Designing a nanobody against a YokE-like PH domain

This site on the YokE-like PH domain-containing protein from Bacilli bacterium poses a mixed chemical problem. A greasy N-terminal segment and hydrophobic strand residues share the surface with acidic and basic side chains, so a binder has to cover nonpolar surface without stranding polar groups away from water. All structures and binding effects here are computed, not measured.

Target sequence: MLVIIREELLKRVIKKNHLDPNSIMYKGVAFYQDHNITFLYVITPEELVLSDGKKINKKINLDLISEISIKQIDDLTYEVFICDKQKQIQERFILLDFEEFDKFFEGFKKSDFE

Starting nanobody: QVQLQESGGGLVQAGGSLRLSCAASGSTDGILAAGWYRQAPGKEREFVATILYNGRLKYADSVKGRFTISRDNAKNTVYLQMNSLKPEDTAVYYCAVLSAGRGGTGPLERYWGQGTQVTVSS

The two are predicted to dock like this:
């Protein structure tokens, strides 16, 4: 019933983005509402990778990220905004498990919508 | 498409237990979250519990310690074990899933069961 990240999808993401599987620290599922598409986020020591191994293949250097903003949408979903040092939004997407994602970004400035 | 079949509701005295089941069929290979909501008469539907794709469990504060969500992936089934039931747990319980479709990369869609009545008497 519940799908753990499909091995085939993860292998495709790794191959397409030339990732070292041993360097992956975190991975999870993310969603772009604007394109109605679900993909993987993958965190390595150097990069945040956003990819479905097909149409979406983005890399964000972790050194360029200074702030993460969130907005809880409902009981399961959070919209996340990744901001650079110039306070410009580099990326935005929806997560089902922000707590796991946030663990990697301890110490980043976070802002909530009220 | 995902179809959900709930079972296990009924009448029980306060302090008792019930186990709800929800069997999923159809395109189940994209399900990212499966869980339970409930709606008491005159109230809005509220979250009860869910299992996420990564195994994380979430519970509403009102049911923590009394309710346990679990799964049997071989049977495409999620369960809600309800212990120490109280009259305020009386509601229609709905199974719900959130699916990314076949292959797990499509739009997120939520599917609901028809609900099962749980009545807890004093």
């Amino acid at each position: 019933m519940l799908v753990i990240i499909r091995e085939e999808l993860l292998k495709r993401v790794i191959k397409k983005n030339h990732l070292d599987p041993n360097s992956i620290m975190y991975k999870g599922v993310a969603f772009y509402q604007d394109h109605n598409i679900t993909f993987l986020y993958v965190i390595t020591p150097e990069e945040l990778v956003l990819s479905d191994g097909k149409k979406i293949n983005k890399k964000i250097n972790l050194d360029l990220i200074s702030e993460i903003s969130i907005k809880q949408i409902d009981d399961l979903t959070y919209e996340v905004f990744i901001c650079d040092k110039q306070k410009q939004i580099q990326e935005r997407f929806i997560l089902l498990d922000f707590e796991e994602f946030d663990k990697f970004f301890e110490g980043f400035k976070k802002s909530d919508f009220e | 498409q995902v179809q959900l079949q709930e079972s296990g509701g009924g009448l029980v005295q306060a302090g008792g237990s019930l186990r709800l089941s929800c069997a999923a069929s159809g395109s189940t290979d994209g399900i990212l979250a499966a869980g339970w909501y409930r709606q008491a008469p005159g109230k809005e539907r509220e979250f009860v519990a869910t299992i996420l794709y990564n195994g994380r469990l979430k519970y509403a504060d009102s049911v923590k310690g009394r309710f346990t969500i679990s799964r049997d992936n071989a049977k495409n089934t999620v369960y809600l074990q309800m212990n120490s039931l109280k009259p305020e747990d009386t509601a229609v319980y709905y199974c719900a899933v959130l699916s990314a479709g076949r292959g797990g990369t499509g739009p997120l869609e939520r599917y609901w069961g028809q609900g099962t009545q749980v009545t807890v008497s004093s």

Numbering is sequential along each chain, not an antibody scheme. Edits are always to the binder, and each step is compared with the working design, the best so far.

Step 1 is R110N in CDR3, and with it in place predicted binding is stronger than for the starting nanobody. Binder Arg110 formed a salt bridge with target Asp74, while Asn110 has no lasting partner. The benefit may be indirect: in the framework, Phe47 gains contact with target Leu76, Arg71 hydrogen-bonds to the target's Val3 backbone, and Asn73 takes over packing against target Leu2. R110N is carried forward.

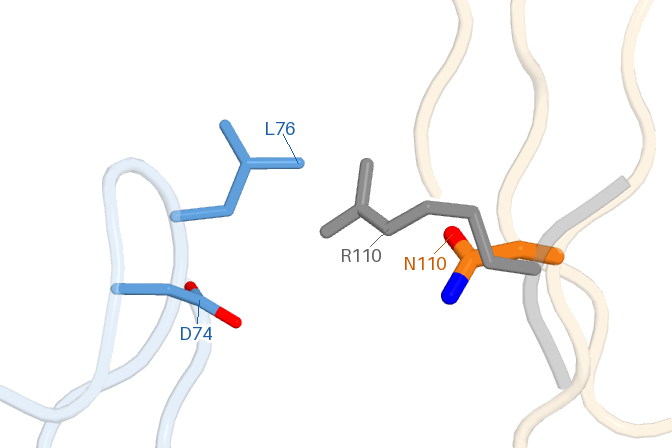
R110N with target Asp74 and Leu76, the old side chain gray, the new one orange and target residues blue. These views use one predicted model apiece and draw its polar contacts as dashes; the discussion ignores those that don't recur across predictions.

Step 2 checks I51W+L52M+G104E+P107L in silico, and it looks like a large downgrade. Binder Glu104 gains salt bridges to target Arg12 and Lys54, and Trp51 rests against target Val3. However, Met52 gives up target Asp97 and Leu107 only grazes target Asn36, losses that may outweigh the new ion pairs.

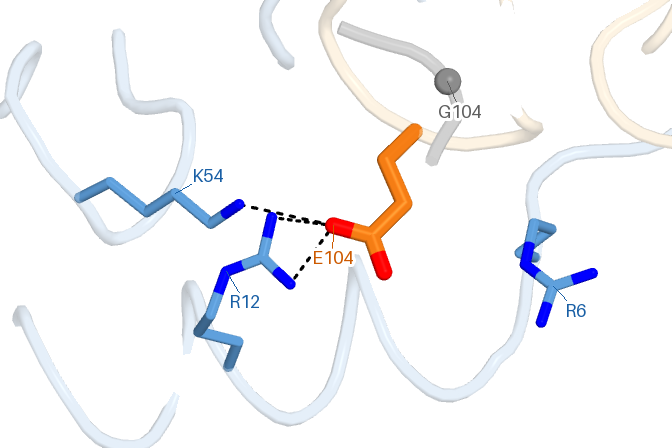
G104E with target Arg6, Arg12 and Lys54.

For step 3, G104D+L108M in CDR3, the prediction is a loss of affinity. Binder Asp104 pairs with target Arg12, and Met108 adds a backbone hydrogen bond to target His35. The cost may lie between them, where Thr105 leaves target Leu9 and Gly106 loses its backbone pairing with target Thr38.

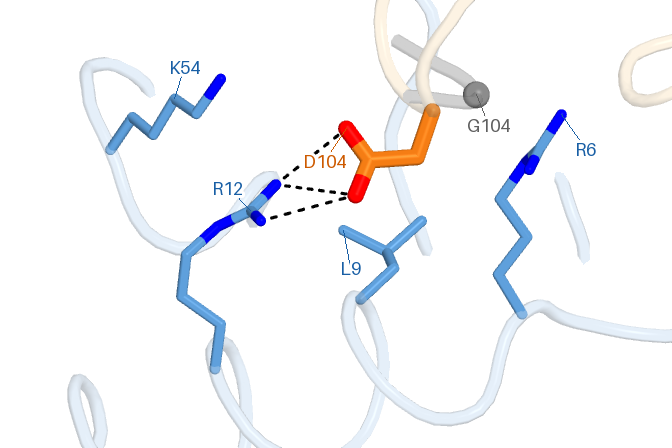
G104D with target Arg6, Leu9, Arg12 and Lys54.

With I31R+G104D in step 4, modelled binding is much weaker. The nanobody shifts, neither new residue holds a contact, and CDR1 position 31 loses its backbone hydrogen bond to target Ile4. Other contacts along the target's N-terminal segment go too, though neither edit can be blamed alone.

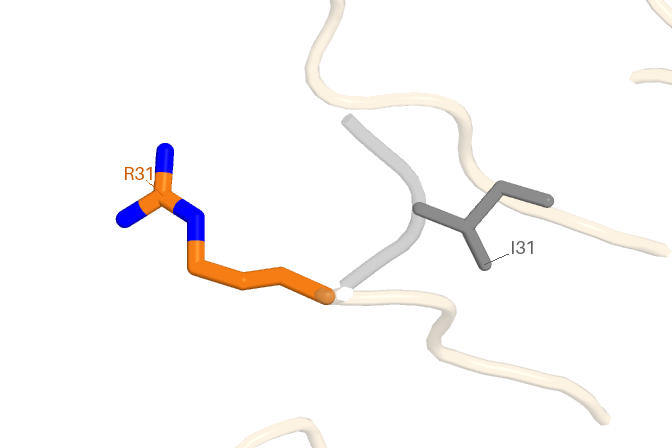
I31R, with the old binder laid onto the new pose.

Step 5, L32A+I51F+R56Y+L108I, computes as a downgrade. Binder Ala32 lacks the leucine's reach to target Val29 and Leu96. In CDR2, Tyr56 trades arginine's salt bridges with target Asp97 and Glu99 for a hydrogen bond to Glu100. Less hydrophobic burial and poorer charge pairing are both plausible costs.

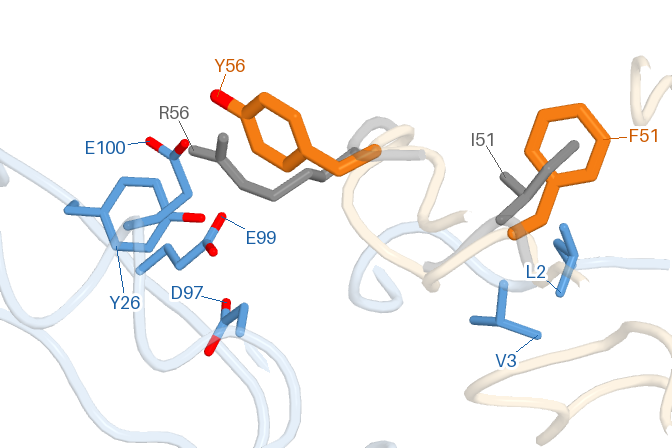
R56Y and I51F with target Leu2, Val3, Asp97, Glu99 and Glu100.

Step 6 is L108M alone, and the predicted outcome is essentially unchanged affinity. Methionine lies against target Phe31 just as leucine did, suggesting that either flexible aliphatic chain suits this ring. The working design keeps Leu108.

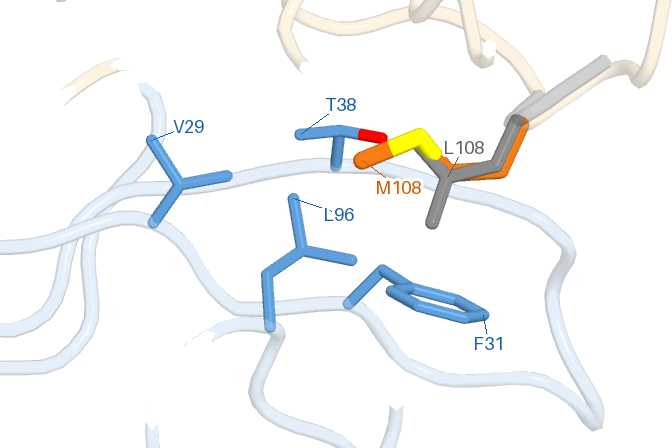
L108M with target Val29, Phe31, Thr38 and Leu96.

With D29Y+A34N+Y53F+N54F in step 7, binding is predicted to be far weaker. The edits remove binder Asp29's salt bridge to target Arg6, Tyr53's hydrogen bond to the target's Val29 backbone, and Asn54's to target Asp97. The new rings find packing in a shifted pose, but apparently cannot replace those polar interactions.

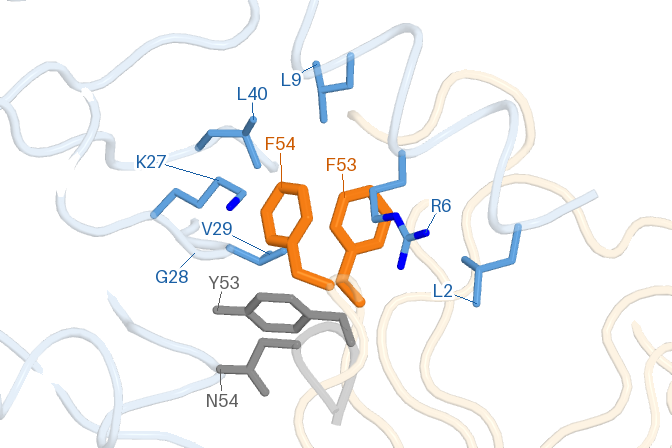
Y53F and N54F with target Arg6, Leu9, Lys27, Gly28, Val29 and Leu40.

Step 8 tests Y53T in silico, and it looks like a severe downgrade. Binder Tyr53 spans target Val3, Ile4, Ile5, Gly28, Val29 and Leu96 while hydrogen-bonding to the Val29 backbone. With the much shorter threonine, no reliable complex emerges. Since this is a single edit, it is good evidence that the CDR2 tyrosine is an anchor.

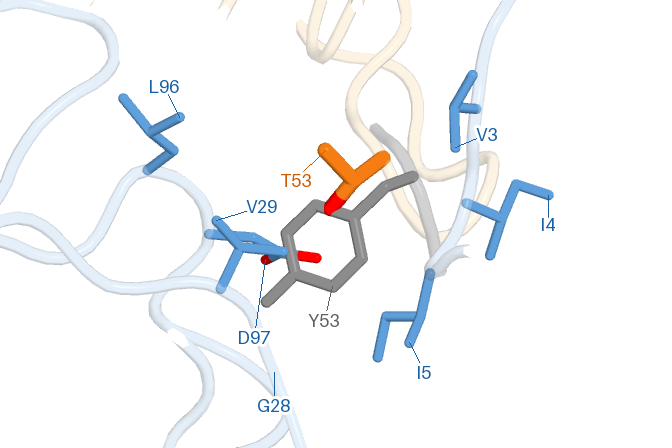
Y53T with target Val3, Ile4, Ile5, Gly28, Val29 and Leu96.

For step 9, T50I+L52P+K58N+P107D, the prediction is a large loss of affinity. Binder Thr50, Leu52 and Pro107 had touched target Leu76, Asp97 and Asn36, respectively. The variant cannot be placed with confidence, so its contacts offer no explanation, although proline might distort the CDR2 backbone.

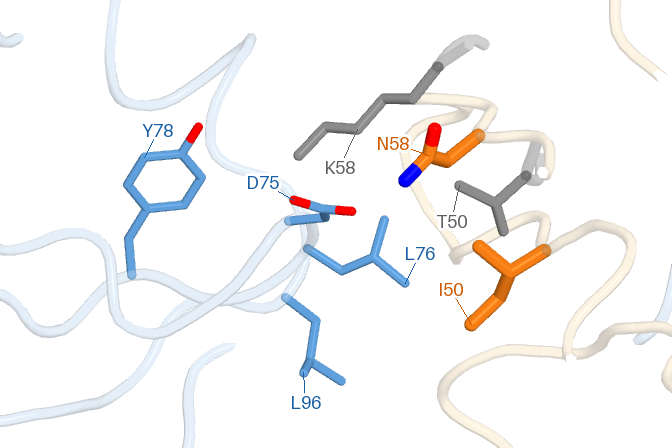
K58N and T50I with target Asp75, Leu76, Tyr78 and Leu96.

With L52F+T105V in step 10, computed binding is much weaker. Binder Phe52 contacts target Leu76 and Leu96 instead of Asp97. Val105, though nearly threonine's shape, loses both the packing against target Leu9 and the backbone bond to target Thr38. Either the bulkier ring or the missing hydroxyl could be responsible.

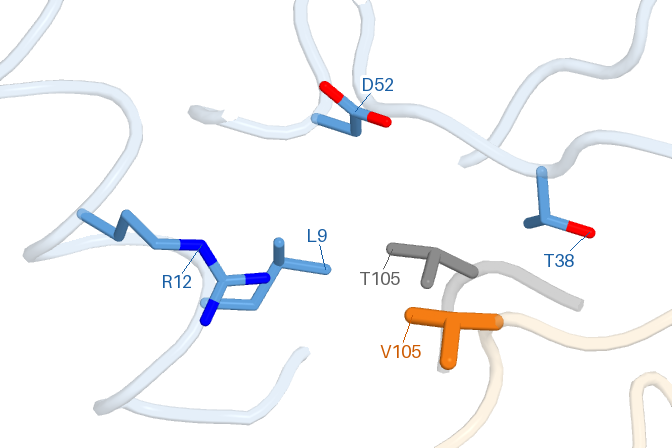
T105V with target Leu9, Arg12, Thr38 and Asp52.

Step 11, D29V+L32T+G103S+L108F, models as a major downgrade, with no trustworthy pose to inspect. Valine cannot keep binder Asp29's salt bridge to target Arg6, and threonine offers target Val29 and Leu96 less nonpolar surface than Leu32 did. Both are suspects, but neither is isolated.

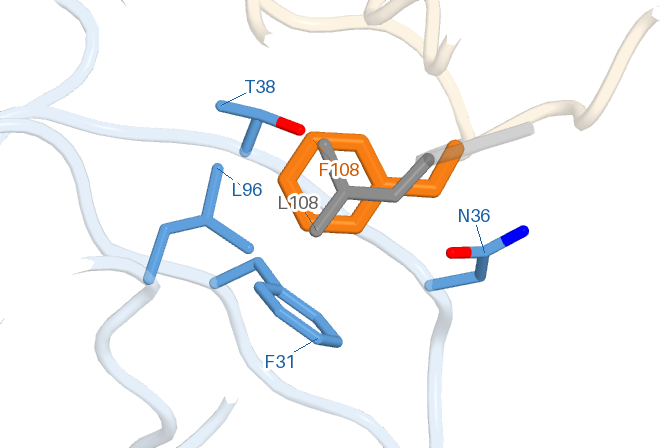
L108F with target Phe31, Asn36, Thr38 and Leu96.

Step 12 is L52K+R56H+G106I+L108Y, and the expected outcome is a steep drop in affinity. Again the binding geometry is unresolved. Shorter, mostly neutral histidine is probably a poor substitute for binder Arg56 beside target Asp97 and Glu99, and isoleucine may crowd the close approach of binder Gly106 to target Thr38.

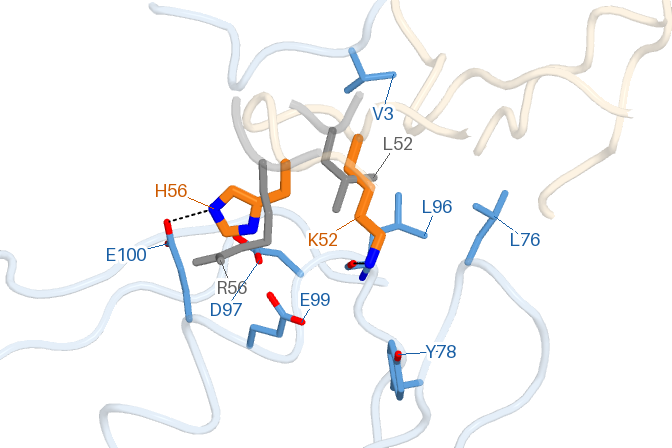
R56H and L52K with target Leu76, Leu96, Asp97, Glu99 and Glu100.

With D29V+K58Q+G103Y+G106H in step 13, predicted binding is far weaker, and no dependable complex forms. Binder Lys58 and Gly103 only skimmed the target, whereas Asp29 held target Arg6 and Gly106 held target Thr38. That makes the latter pair the likelier cause.

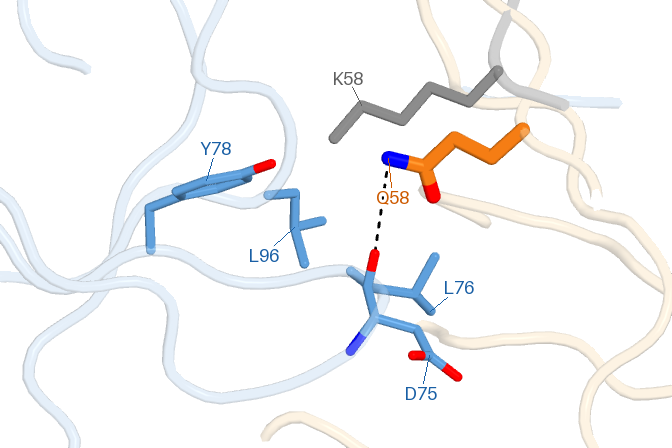
K58Q with target Asp75, Leu76, Tyr78 and Leu96.

Step 14 checks L32I in silico, and it looks like a wash. Both isomers sit against target Val29 and Leu96, so moving the branch point seems to matter little at this CDR1 position. The working design still carries only R110N.

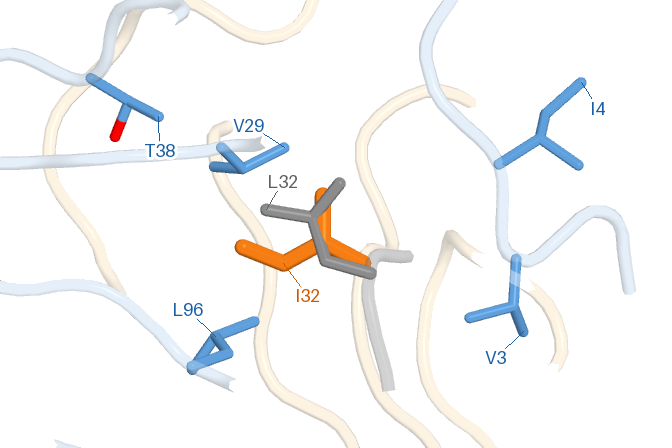
L32I with target Val3, Ile4, Val29, Thr38 and Leu96.

For step 15, T105K+P107L, the prediction is a large loss of affinity. Binder Leu107 retains proline's contact with target Asn36. Lys105, however, drops threonine's hold on target Leu9 and Thr38 and puts a positive charge near target Lys54, where repulsion probably adds to the damage.

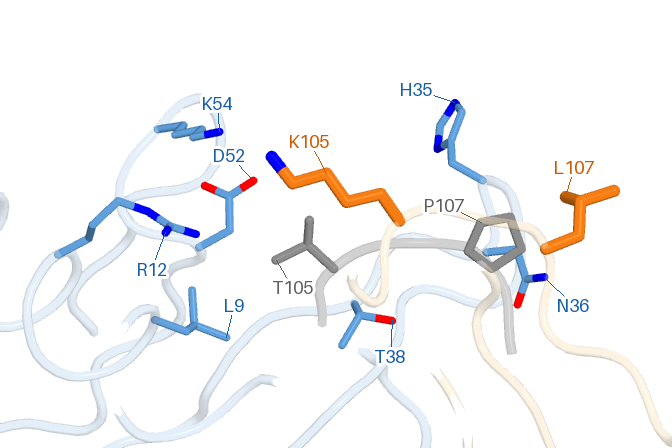
T105K and P107L with target Leu9, Asn36, Thr38 and Lys54.

With G106L+L108F in step 16, modelled binding is much weaker. Binder Leu106 loses glycine's hydrogen bonds to target Thr38, Phe108 contacts target Thr77 instead of Phe31, and Thr105 comes off target Leu9. The added bulk appears to unseat this stretch of CDR3.

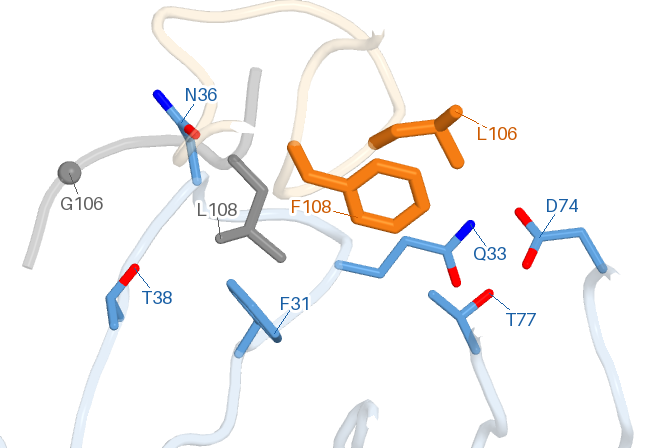
L108F and G106L with target Phe31, Gln33, Asn36, Thr38 and Thr77.

Step 17, A34G+N54L, computes as a downgrade. Leucine cannot reproduce binder Asn54's hydrogen bond to target Asp97 and merely brushes Glu100, so it seems ill suited to this acidic patch. Binder Ala34 had little contact to lose, although glycine could loosen the backbone there.

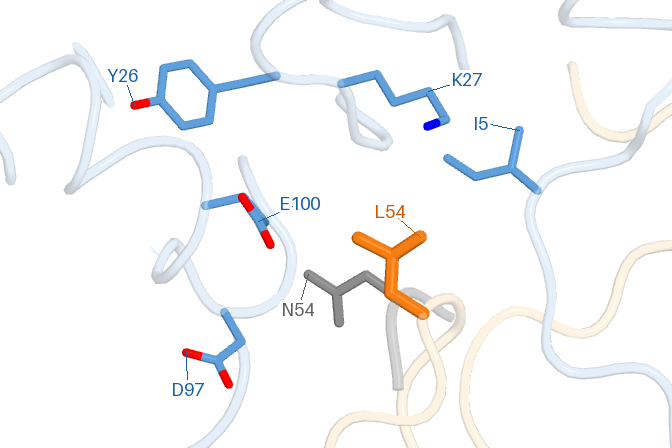
N54L with target Ile5, Tyr26, Lys27, Asp97 and Glu100.

Step 18 is I31R+L32Y in CDR1, and the predicted outcome is a gain of affinity. Binder Tyr32 keeps leucine's contacts with target Val29 and Leu96 and extends to Ile4, Ile5 and Thr38. Arg31 preserves the backbone bond to target Ile4 and, along with binder Ala34 and Val97, now lies against target Met1. The larger ring plausibly fills space that leucine left open, but the edits are not separated, and I31R was also part of the loss in step 4. Both join the working design.

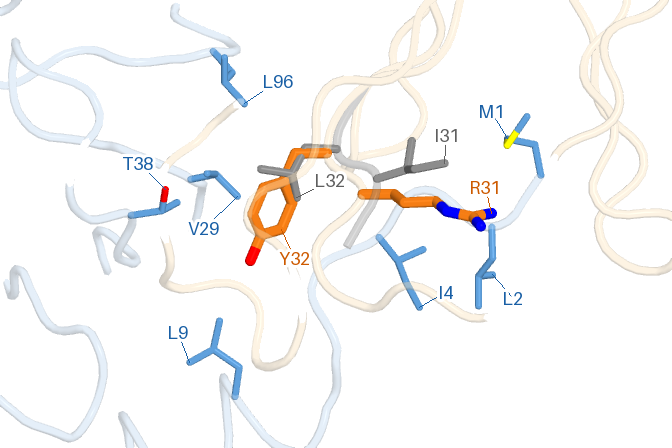
L32Y and I31R with target Met1, Ile4, Val29, Thr38 and Leu96.

With L52I+A100S+G104D+L108M in step 19, predicted binding is stronger than for the updated working design. Binder Ile52 and Ser100 maintain contact with target Asp97 and Thr38, respectively. Asp104 forms a salt bridge with target Arg6 and touches Leu9, while Met108 keeps target Phe31 and adds Thr38 packing and backbone bonding to His35. Some contact with target Leu76 and Leu96 is lost. Unlike in step 3, G104D+L108M now leaves binder Thr105 and Gly106 engaged, which may explain the different result. All four edits are kept.

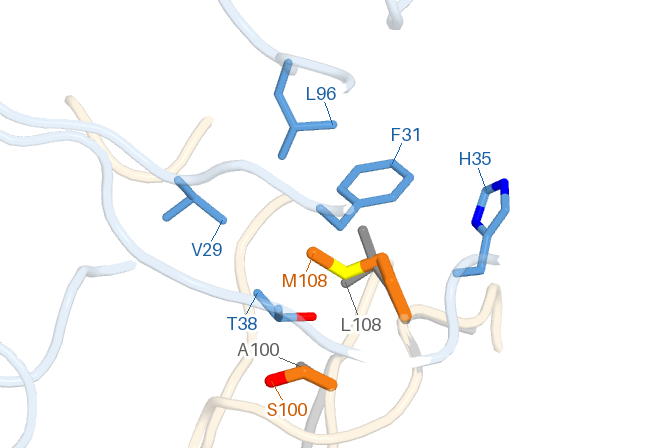
L108M and A100S with target Val29, Phe31, His35, Thr38 and Leu96.

The best design overall is I31R+L32Y+L52I+A100S+G104D+L108M+R110N. It is predicted to bind far better than the starting nanobody, with a confidently modelled interface.

Final sequence: QVQLQESGGGLVQAGGSLRLSCAASGSTDGRYAAGWYRQAPGKEREFVATIIYNGRLKYADSVKGRFTISRDNAKNTVYLQMNSLKPEDTAVYYCAVLSSGRGDTGPMENYWGQGTQVTVSS

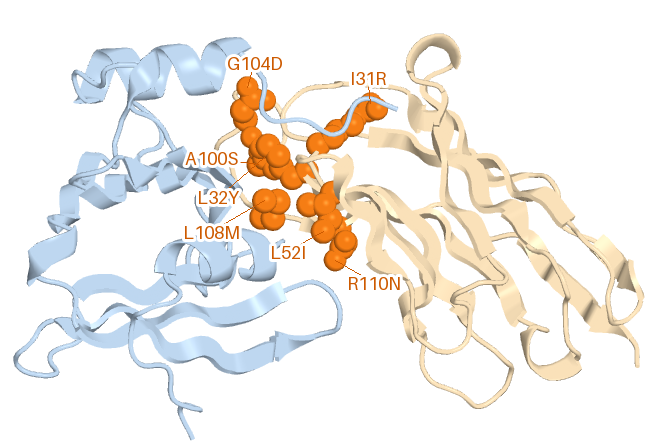
The final complex, with the target pale blue, the binder pale orange and side chains that differ from the start as orange spheres.

The predictions favor a binder that sets aromatic side chains against the target's N-terminal segment and Val29. Binder Tyr53 has the clearest support, offering both a broad ring and a hydrogen bond. Tyr32, introduced with Arg31, extends that coverage, while CDR1 and framework residues gather around target Met1. Nearby, the favored designs match polarity, with binder Asp29 and Asp104 facing target Arg6, and binder Asn54 and Arg56 facing target Asp97 and Glu99.

In CDR3, they favor backbone pairing with target Thr38 through binder Thr105 and Gly106, followed by Pro107 at target Asn36 and leucine or methionine at 108 against target Phe31. Binder position 52 fares best with leucine or isoleucine.

The predictions argue against shrinking binder Tyr53, adding bulk at 106, placing a positive charge near target Lys54, or making binder positions 29 and 54 hydrophobic. Apart from Tyr53, those warnings rest on combined edits. A new salt bridge is no guarantee either, and seems to help only when the surrounding packing and backbone hydrogen bonds survive.